The site on HybE, a [NiFe]-hydrogenase assembly chaperone from Rhodocyclales, mixes aromatic and aliphatic side chains with charged residues, hydroxyl groups and accessible backbone. A binder must cover the nonpolar surface without stripping water from polar groups that it cannot pair. All structures and binding outcomes described here are computed predictions, not measurements.

The target sequence is: MSETLRKPAWTPPPVVHAGPHLDDPSRLIGDWFARVFAERMAGLPFLNPLLSVEVIGVRRVDGDWLGGLVTPWSVQLVLLPGGGTLWVDTPAGVRRRVALPVGELWFLADAGDEGLEAYQYCALGTSTEGFPDQAAARCFVAEALATVMAPPPGAPDAASPEPASPAVDRGRRALFGMGRRR

The starting design is a 68-residue minibinder: MKFFKYLKENFVENFLKVYKKIKEFIKEEREKGNKKKLALGFLLIDQFINDFEITKSNILILMKFEKQ

Modelled complex:
Amino acid sequence: MSETLRKPAWTPPPVVHAGPHLDDPSRLIGDWFARVFAERMAGLPFLNPLLSVEVIGVRRVDGDWLGGLVTPWSVQLVLLPGGGTLWVDTPAGVRRRVALPVGELWFLADAGDEGLEAYQYCALGTSTEGFPDQAAARCFVAEALATVMAPPPGAPDAASPEPASPAVDRGRRALFGMGRRR
Amino acid sequence: MKFFKYLKENFVENFLKVYKKIKEFIKEEREKGNKKKLALGFLLIDQFINDFEITKSNILILMKFEKQ
């Protein structure tokens, strides 16, 4: 049972010794969340029944794995260890800042059970109800991945409006245009 | 770009809608005496509130880079 009233939905195990995934973990992620759907979430009143579990665009980031995830109840980014420096072992239920090209974003550490040992995630919204089909949800998550992997525009530009498209040397900033007074 | 606009415009309304559905689920399972689903309901509402707070914080971070 939970020791506090605010523990995550699963009674997560302690932080496990999740060794790095040497190969793309997309299948492991998909299989685990499909099992979560079948065993716990199916039939709940806030699901979007037009959606199914789909892992999207998993790639190496600073030696670890970042990808997107669509489920009937959530759209999110997921981070898994790959032996790099982006993943930091974090107890389940603890929030951390993850340094992505766009900036440092909050992720929540979660522990799975038999099938996915540990992951950290960033919810991309509060409902999936607005997605009319899987393709819309997939595109939304793909755009979120692209957004967080693009550096922000440089220092706010007081005078010079410039590229709406990304065109930076290392950081690939400005994928979604110049942010400022915005 | 459309990602940020969509997320910002629907954020609170979507939260309230889902929050109500989870509360109704909890109320129904309490009436039925289904302890397993009632416990699930409480975990879900806690997780949903946490997800909302994290998403809100990340929206604010991302918005300081968005053009008008």

The binder's first helix runs from HybE Phe140, past the target loop bearing Thr126, Ser127 and Glu129, to HybE Pro45 and Phe46. Its second helix crosses the target strands that carry Leu105, Trp106, Leu108 and Tyr121. Every mutation is in the binder, and each mutant is compared with its parent, the best design up to that point.

Relative to the starting design, Y6F+F15I+Q47M is predicted to make a far poorer binder. In the first helix, Phe6 keeps HybE Phe140 and adds Gly130 and Phe131, but the pose shifts and binder positions 11 and 15 lose their backbone hydrogen bonds to HybE Thr126. In the second helix, Met47 gives up the glutamine's hydrogen bond to HybE Tyr121. The added packing apparently fails to repay these polar losses.

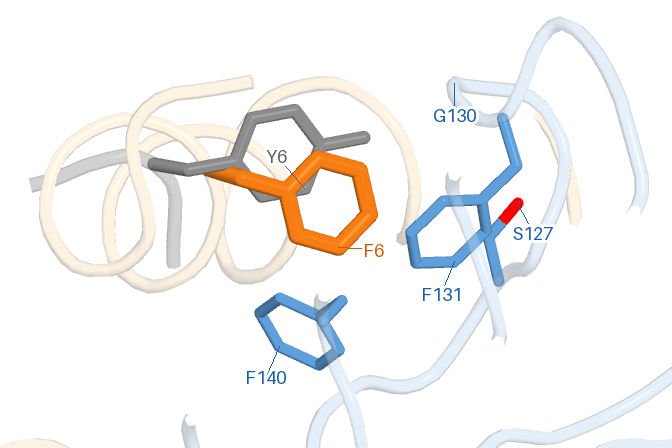
Y6F is shown near HybE Gly130, Phe131 and Phe140, with the old side chain gray, the new one orange and target residues blue. Throughout, dashed lines are the polar contacts of just the one model drawn; the text goes by what most predictions agree on, which may be fewer bonds.

One would expect the K17R mutant to bind HybE more tightly than its parent. Lys17, in the first helix, only grazes HybE Glu129, whereas arginine forms a salt bridge with it and a hydrogen bond to HybE Ser127. The longer reach and multiple donors of the guanidinium group probably let it serve both partners. K17R is carried forward.

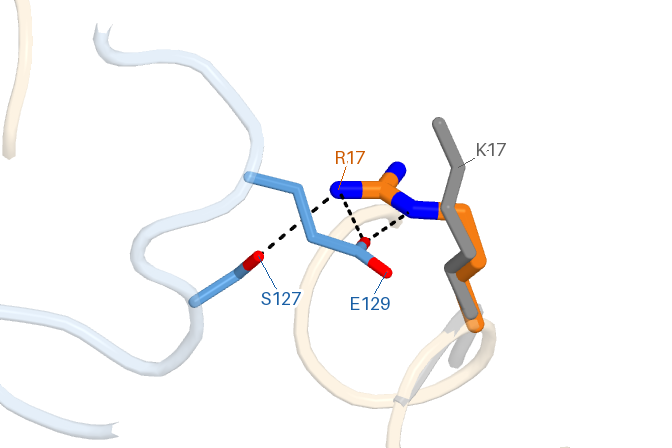
K17R is shown with HybE Ser127 and Glu129.

After F25G+L62I+F65Y, the modelled binder holds HybE far more loosely than the parent does. Ile62 and Tyr65, in the second helix, keep their predecessors' partners, HybE Val102, Leu105 and Pro152. Gly25, however, loses the ring that rests on HybE Leu44 and Pro45, and glycine may also destabilize the first helix. It is the likeliest cause, although it is not tested alone.

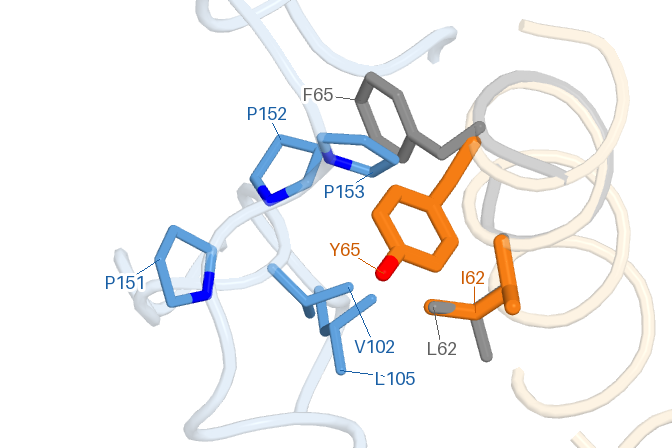
F65Y and L62I are shown near HybE Val102, Leu105 and Pro152, with the old binder laid onto the new pose.

F3Q+R17Y+Q47I yields a much poorer predicted binder than the parent. Phe3 spreads over HybE Leu124, Phe140, Ala144 and Thr147, while the polar Gln3 retains only Phe140. Tyr17 lies against HybE Glu129 without pairing its charge, and Ile47 finds no stable partner. The pose shifts, plausibly because a hydrophobic anchor and an ionic one weaken together.

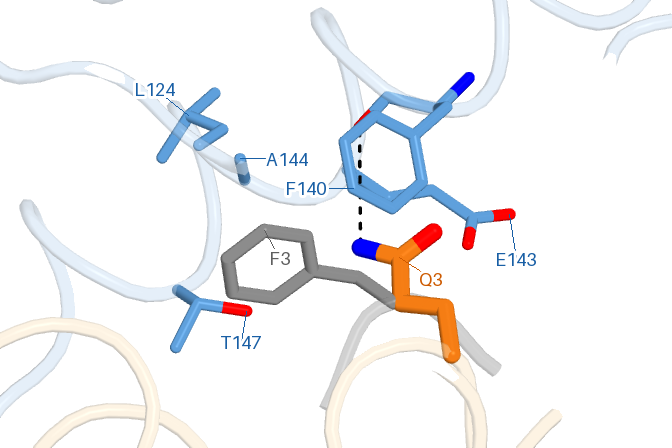
F3Q is shown with HybE Leu124, Phe140, Glu143, Ala144 and Thr147.

The R17V+F48Y+N58T mutant is expected to bind more weakly than the parent. Val17 forfeits the arginine's polar bonds, while Tyr48 still rests on HybE Thr126. In the second helix, Thr58 loses the asparagine's hydrogen bond to the backbone of HybE Trp106 and most of its packing. The shifted pose also separates binder Leu62 from HybE Val102 and Leu105, so either helix could be responsible.

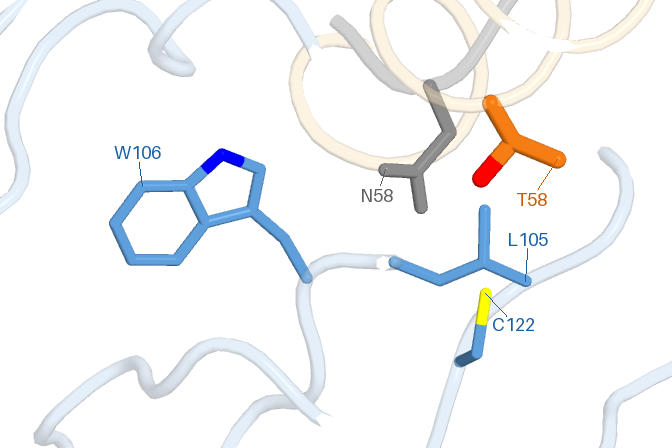
N58T is shown with HybE Leu105, Trp106 and Cys122.

With L44M, the binder's predicted hold is looser than the parent's. The leucine, in the second helix, sits against HybE Met41 and Phe46; methionine keeps Phe46 but trades Met41 for the target's own Leu44. A branched leucine may fit this patch better, and it costs less to immobilize than a flexible methionine.

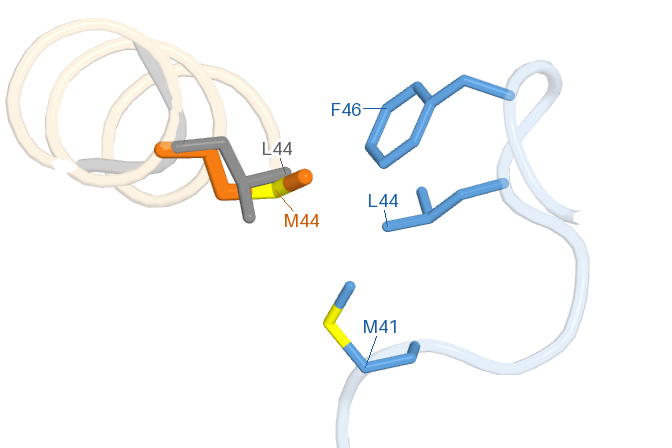
The binder's L44M is shown with HybE Met41, Leu44 and Phe46.

Relative to the parent, I54S+T55Q+F65E makes a poorer binder in the model. Gln55 moves a hydrogen bond from the backbone of HybE Ala123 to that of Thr126, and Glu65 contacts HybE Val102 as well as Pro152. Ser54 scarcely reaches the surface that isoleucine covers at HybE Arg95, Trp106 and Leu108. That lost packing may contribute, as may placing a carboxylate beside nonpolar residues.

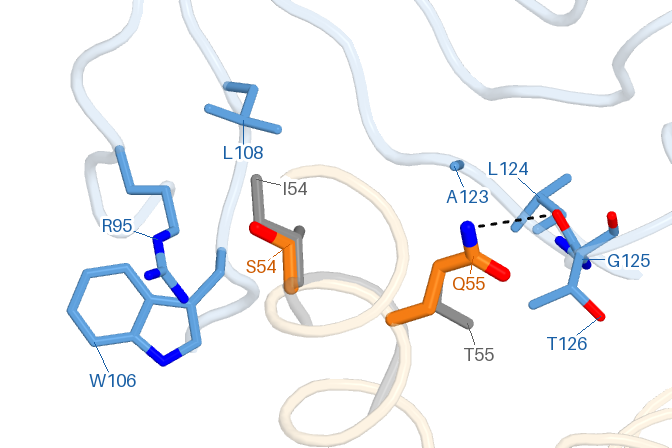
T55Q and I54S are shown with HybE Arg95, Trp106, Leu108, Ala123 and Thr126.

One would expect M1N+Q47R+D51V to bind more tightly than the parent. Gln47 only brushes HybE Tyr121 in this parent, whereas Arg47 hydrogen-bonds to it and forms a salt bridge with HybE Asp110. Val51 loses the aspartate's hydrogen bond to Tyr121 but stays against that residue, perhaps sparing the cost of burying a charge. Position 1 has no lasting contact before or after. The contributions cannot be separated, and all three mutations pass into the new parent.

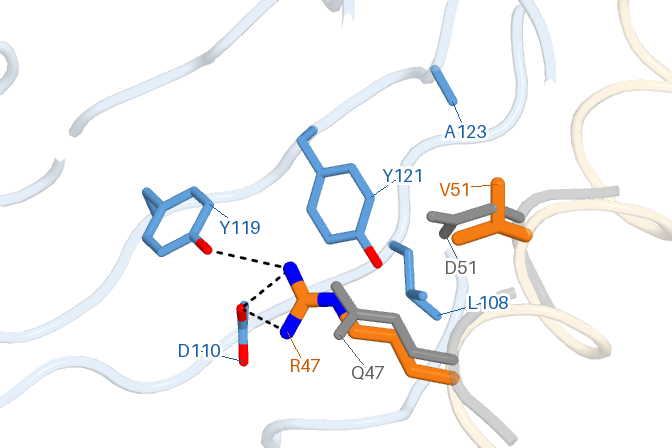
Q47R and D51V are shown with HybE Asp110, Tyr121 and Ala123.

After F48A, the binder is predicted to hold HybE about as tightly as the parent does. Alanine gives up the ring's contact with HybE Thr126, but binder Val51 now reaches that threonine and HybE Ala123, and binder Arg47 gains a hydrogen bond to HybE Gln76. These adjustments may offset the loss. The parent keeps Phe48.

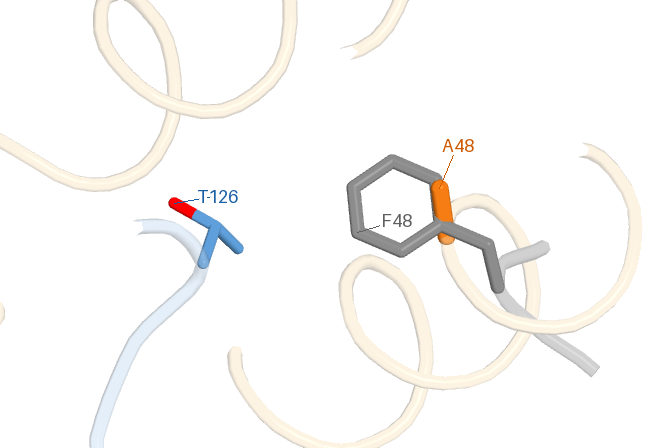
F48A is shown with HybE Thr126.

N14L+V18E+Q68L makes a far poorer predicted binder than the parent. Leu14 still meets HybE Ser127, and the terminal Leu68 loses only a glancing contact with HybE Pro153. Glu18 gains a hydrogen bond to Ser127, but abandons the valine's packing on HybE Phe46 and brings a negative charge close to HybE Glu129. Repulsion and lost nonpolar contact plausibly underlie the result and the accompanying shift in pose.

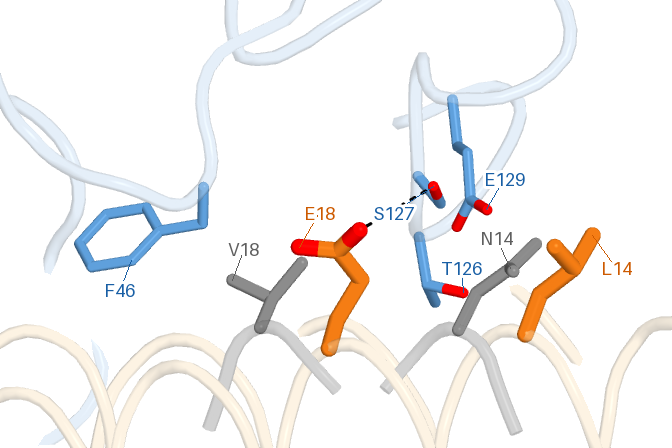
V18E and N14L are shown with HybE Phe46, Thr126, Ser127 and Glu129.

The F48T mutant is expected to bind more weakly than the parent. Like alanine, threonine loses the contact with HybE Thr126, and in both mutants binder Arg17 loses its hydrogen bond to HybE Ser127, so these losses alone cannot explain the result. Here the compensating contacts of binder Arg47 and Val51 do not appear, and binder Lys21 leaves HybE Pro45. Threonine's lower helix propensity may also matter.

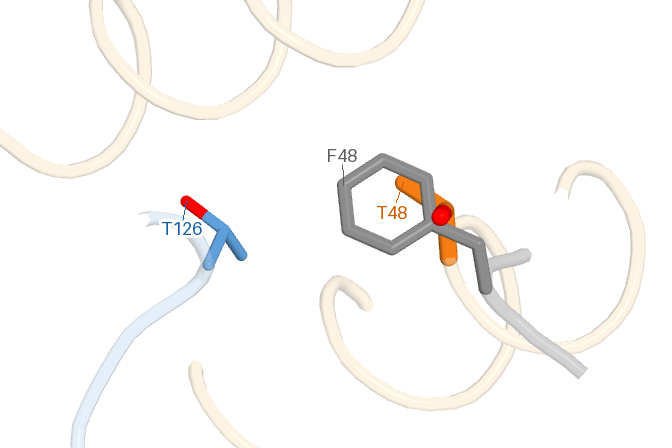
F48T is shown with HybE Thr126.

With V51I, the modelled hold on HybE is about the same as the parent's. Both side chains rest on HybE Tyr121, and the extra carbon finds no new partner. The position appears to accept either branched residue, and Val51 stays.

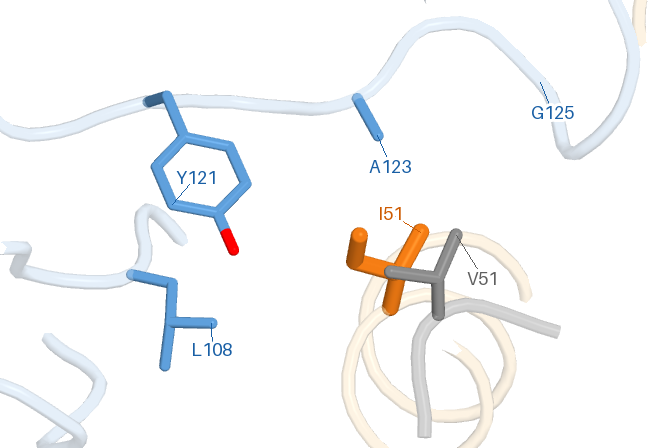
V51I is shown with HybE Leu108, Tyr121, Ala123 and Gly125.

Relative to the parent, D46K+I54A+N58W is predicted to make a better binder. Trp58 keeps HybE Leu105 and extends to the target's Leu124, Ala144, Thr147 and Val148, exchanging a hydrogen bond to the Trp106 backbone for one to that of Leu124. A large indole seems well suited to this mostly nonpolar surface. Ala54 retains only HybE Leu108, and position 46 has no stable contact in either parent or mutant. As the pose shifts, binder Phe3 moves from HybE Ala144 and Thr147 toward Phe131, and binder Asn1 engages HybE Glu143. No mutant isolates the tryptophan's effect, and all three mutations are carried forward.

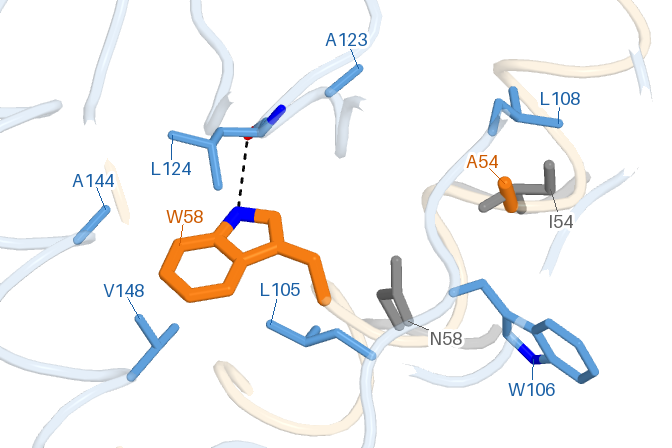
N58W and I54A are shown with HybE Leu105, Trp106, Leu108, Leu124, Ala144 and Val148.

One would expect V18Q to bind more weakly than this new parent. Glutamine keeps the contact with HybE Ser127 but loses HybE Phe46, as glutamate does at the same position. Because glutamine is neutral, the result suggests that nonpolar packing matters here apart from any charge repulsion.

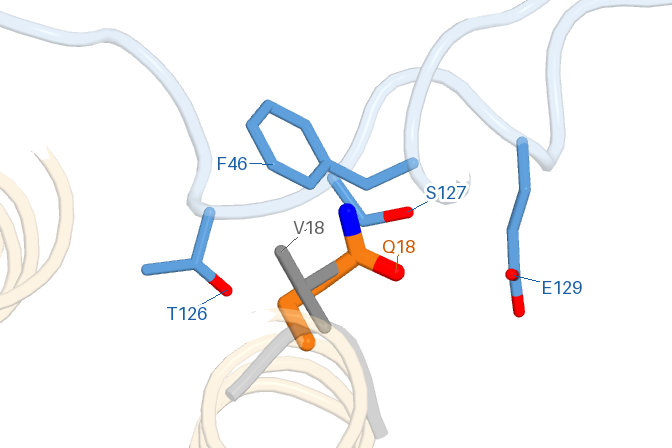
V18Q is shown with HybE Phe46, Thr126, Ser127 and Glu129.

After K2R+V51D+S57E, the predicted hold is far looser than the parent's. Arg2 adds a salt bridge to HybE Glu143, but Asp51 trades HybE Tyr121 for Ala123 and returns a charge to the interface. Glu57 still hydrogen-bonds to HybE Trp106, yet loses the serine's bond to that residue's backbone and its contact with HybE Leu105. Desolvating two carboxylates on the second helix may cost more than the new ion pair repays.

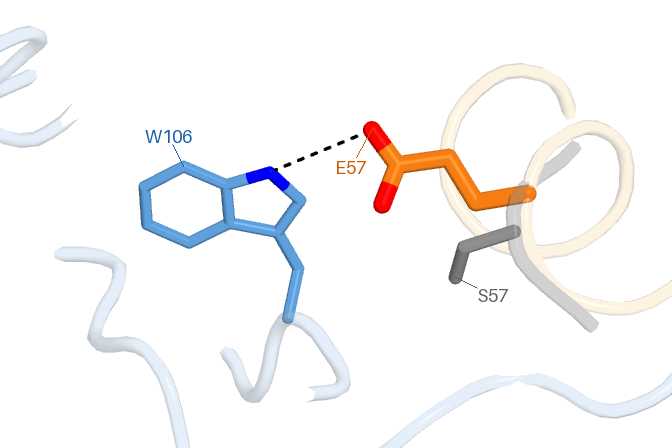
S57E is shown with HybE Trp106, with the old binder laid onto the new pose.

N1S makes a far poorer predicted binder than the parent. At the binder's amino terminus, serine keeps a hydrogen bond to HybE Glu143 but lacks the asparagine's packing against it. Distant contacts also change, with binder Val51 and Ala54 leaving HybE Tyr121 and Leu108 while other contacts form. The small local difference does not readily explain so large an effect.

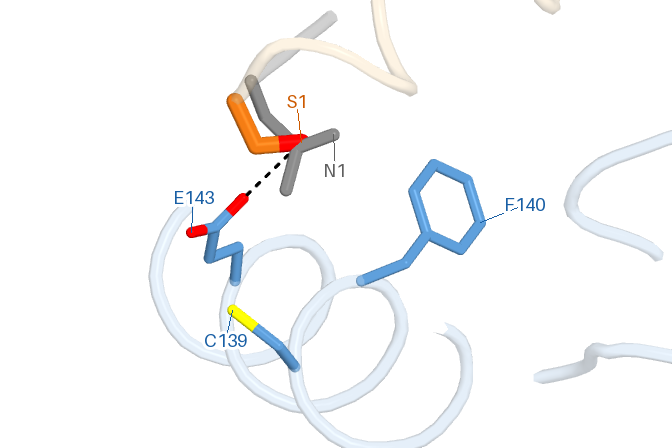
N1S is shown with HybE Cys139, Phe140 and Glu143.

The best design overall carries M1N+K17R+D46K+Q47R+D51V+I54A+N58W. Its interface is modelled with confidence, and it is predicted to bind far better than the starting design. Its sequence is: NKFFKYLKENFVENFLRVYKKIKEFIKEEREKGNKKKLALGFLLIKRFINVFEATKSWILILMKFEKQ

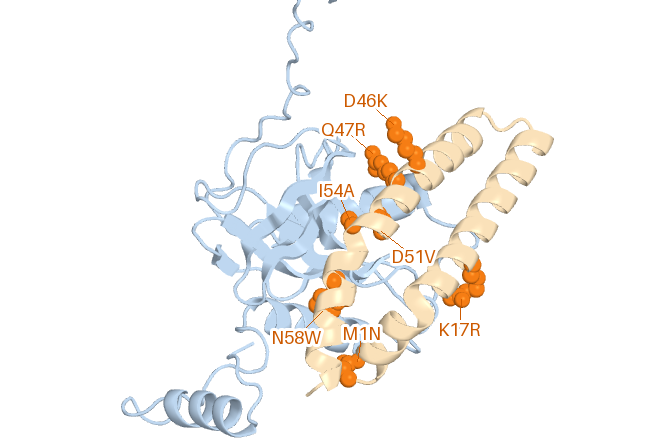
The final complex is shown with HybE pale blue, the binder pale orange and the side chains that differ from the start as orange spheres.

The predictions favor a binder that covers HybE's nonpolar patches and offers arginines to nearby carboxylates. On the first helix, Phe3, Phe4 and Leu7 gather around HybE Phe140, Phe11 and Phe15 combine packing with backbone hydrogen bonds at HybE Thr126, and Val18, Ile22 and Phe25 cover the target loop from Leu44 to Phe46. Arg17, opposite HybE Glu129, is the only improvement established by a single mutation. Just ahead of this helix, asparagine is strongly preferred to serine at position 1.

On the second helix, the favored combination places Arg47 opposite HybE Asp110, valine or isoleucine at 51 against HybE Tyr121, and small residues at 54 and 57 beside a tryptophan at 58 that spans HybE Leu105, Leu124 and Val148. Much of this evidence comes from grouped mutations. Binder position 44 prefers leucine to methionine, and position 48 accepts phenylalanine or alanine more readily than threonine. The predictions argue against polar residues at binder position 18 and, less directly, against removing the rings at 3 and 25 or placing acids at 51 and 57.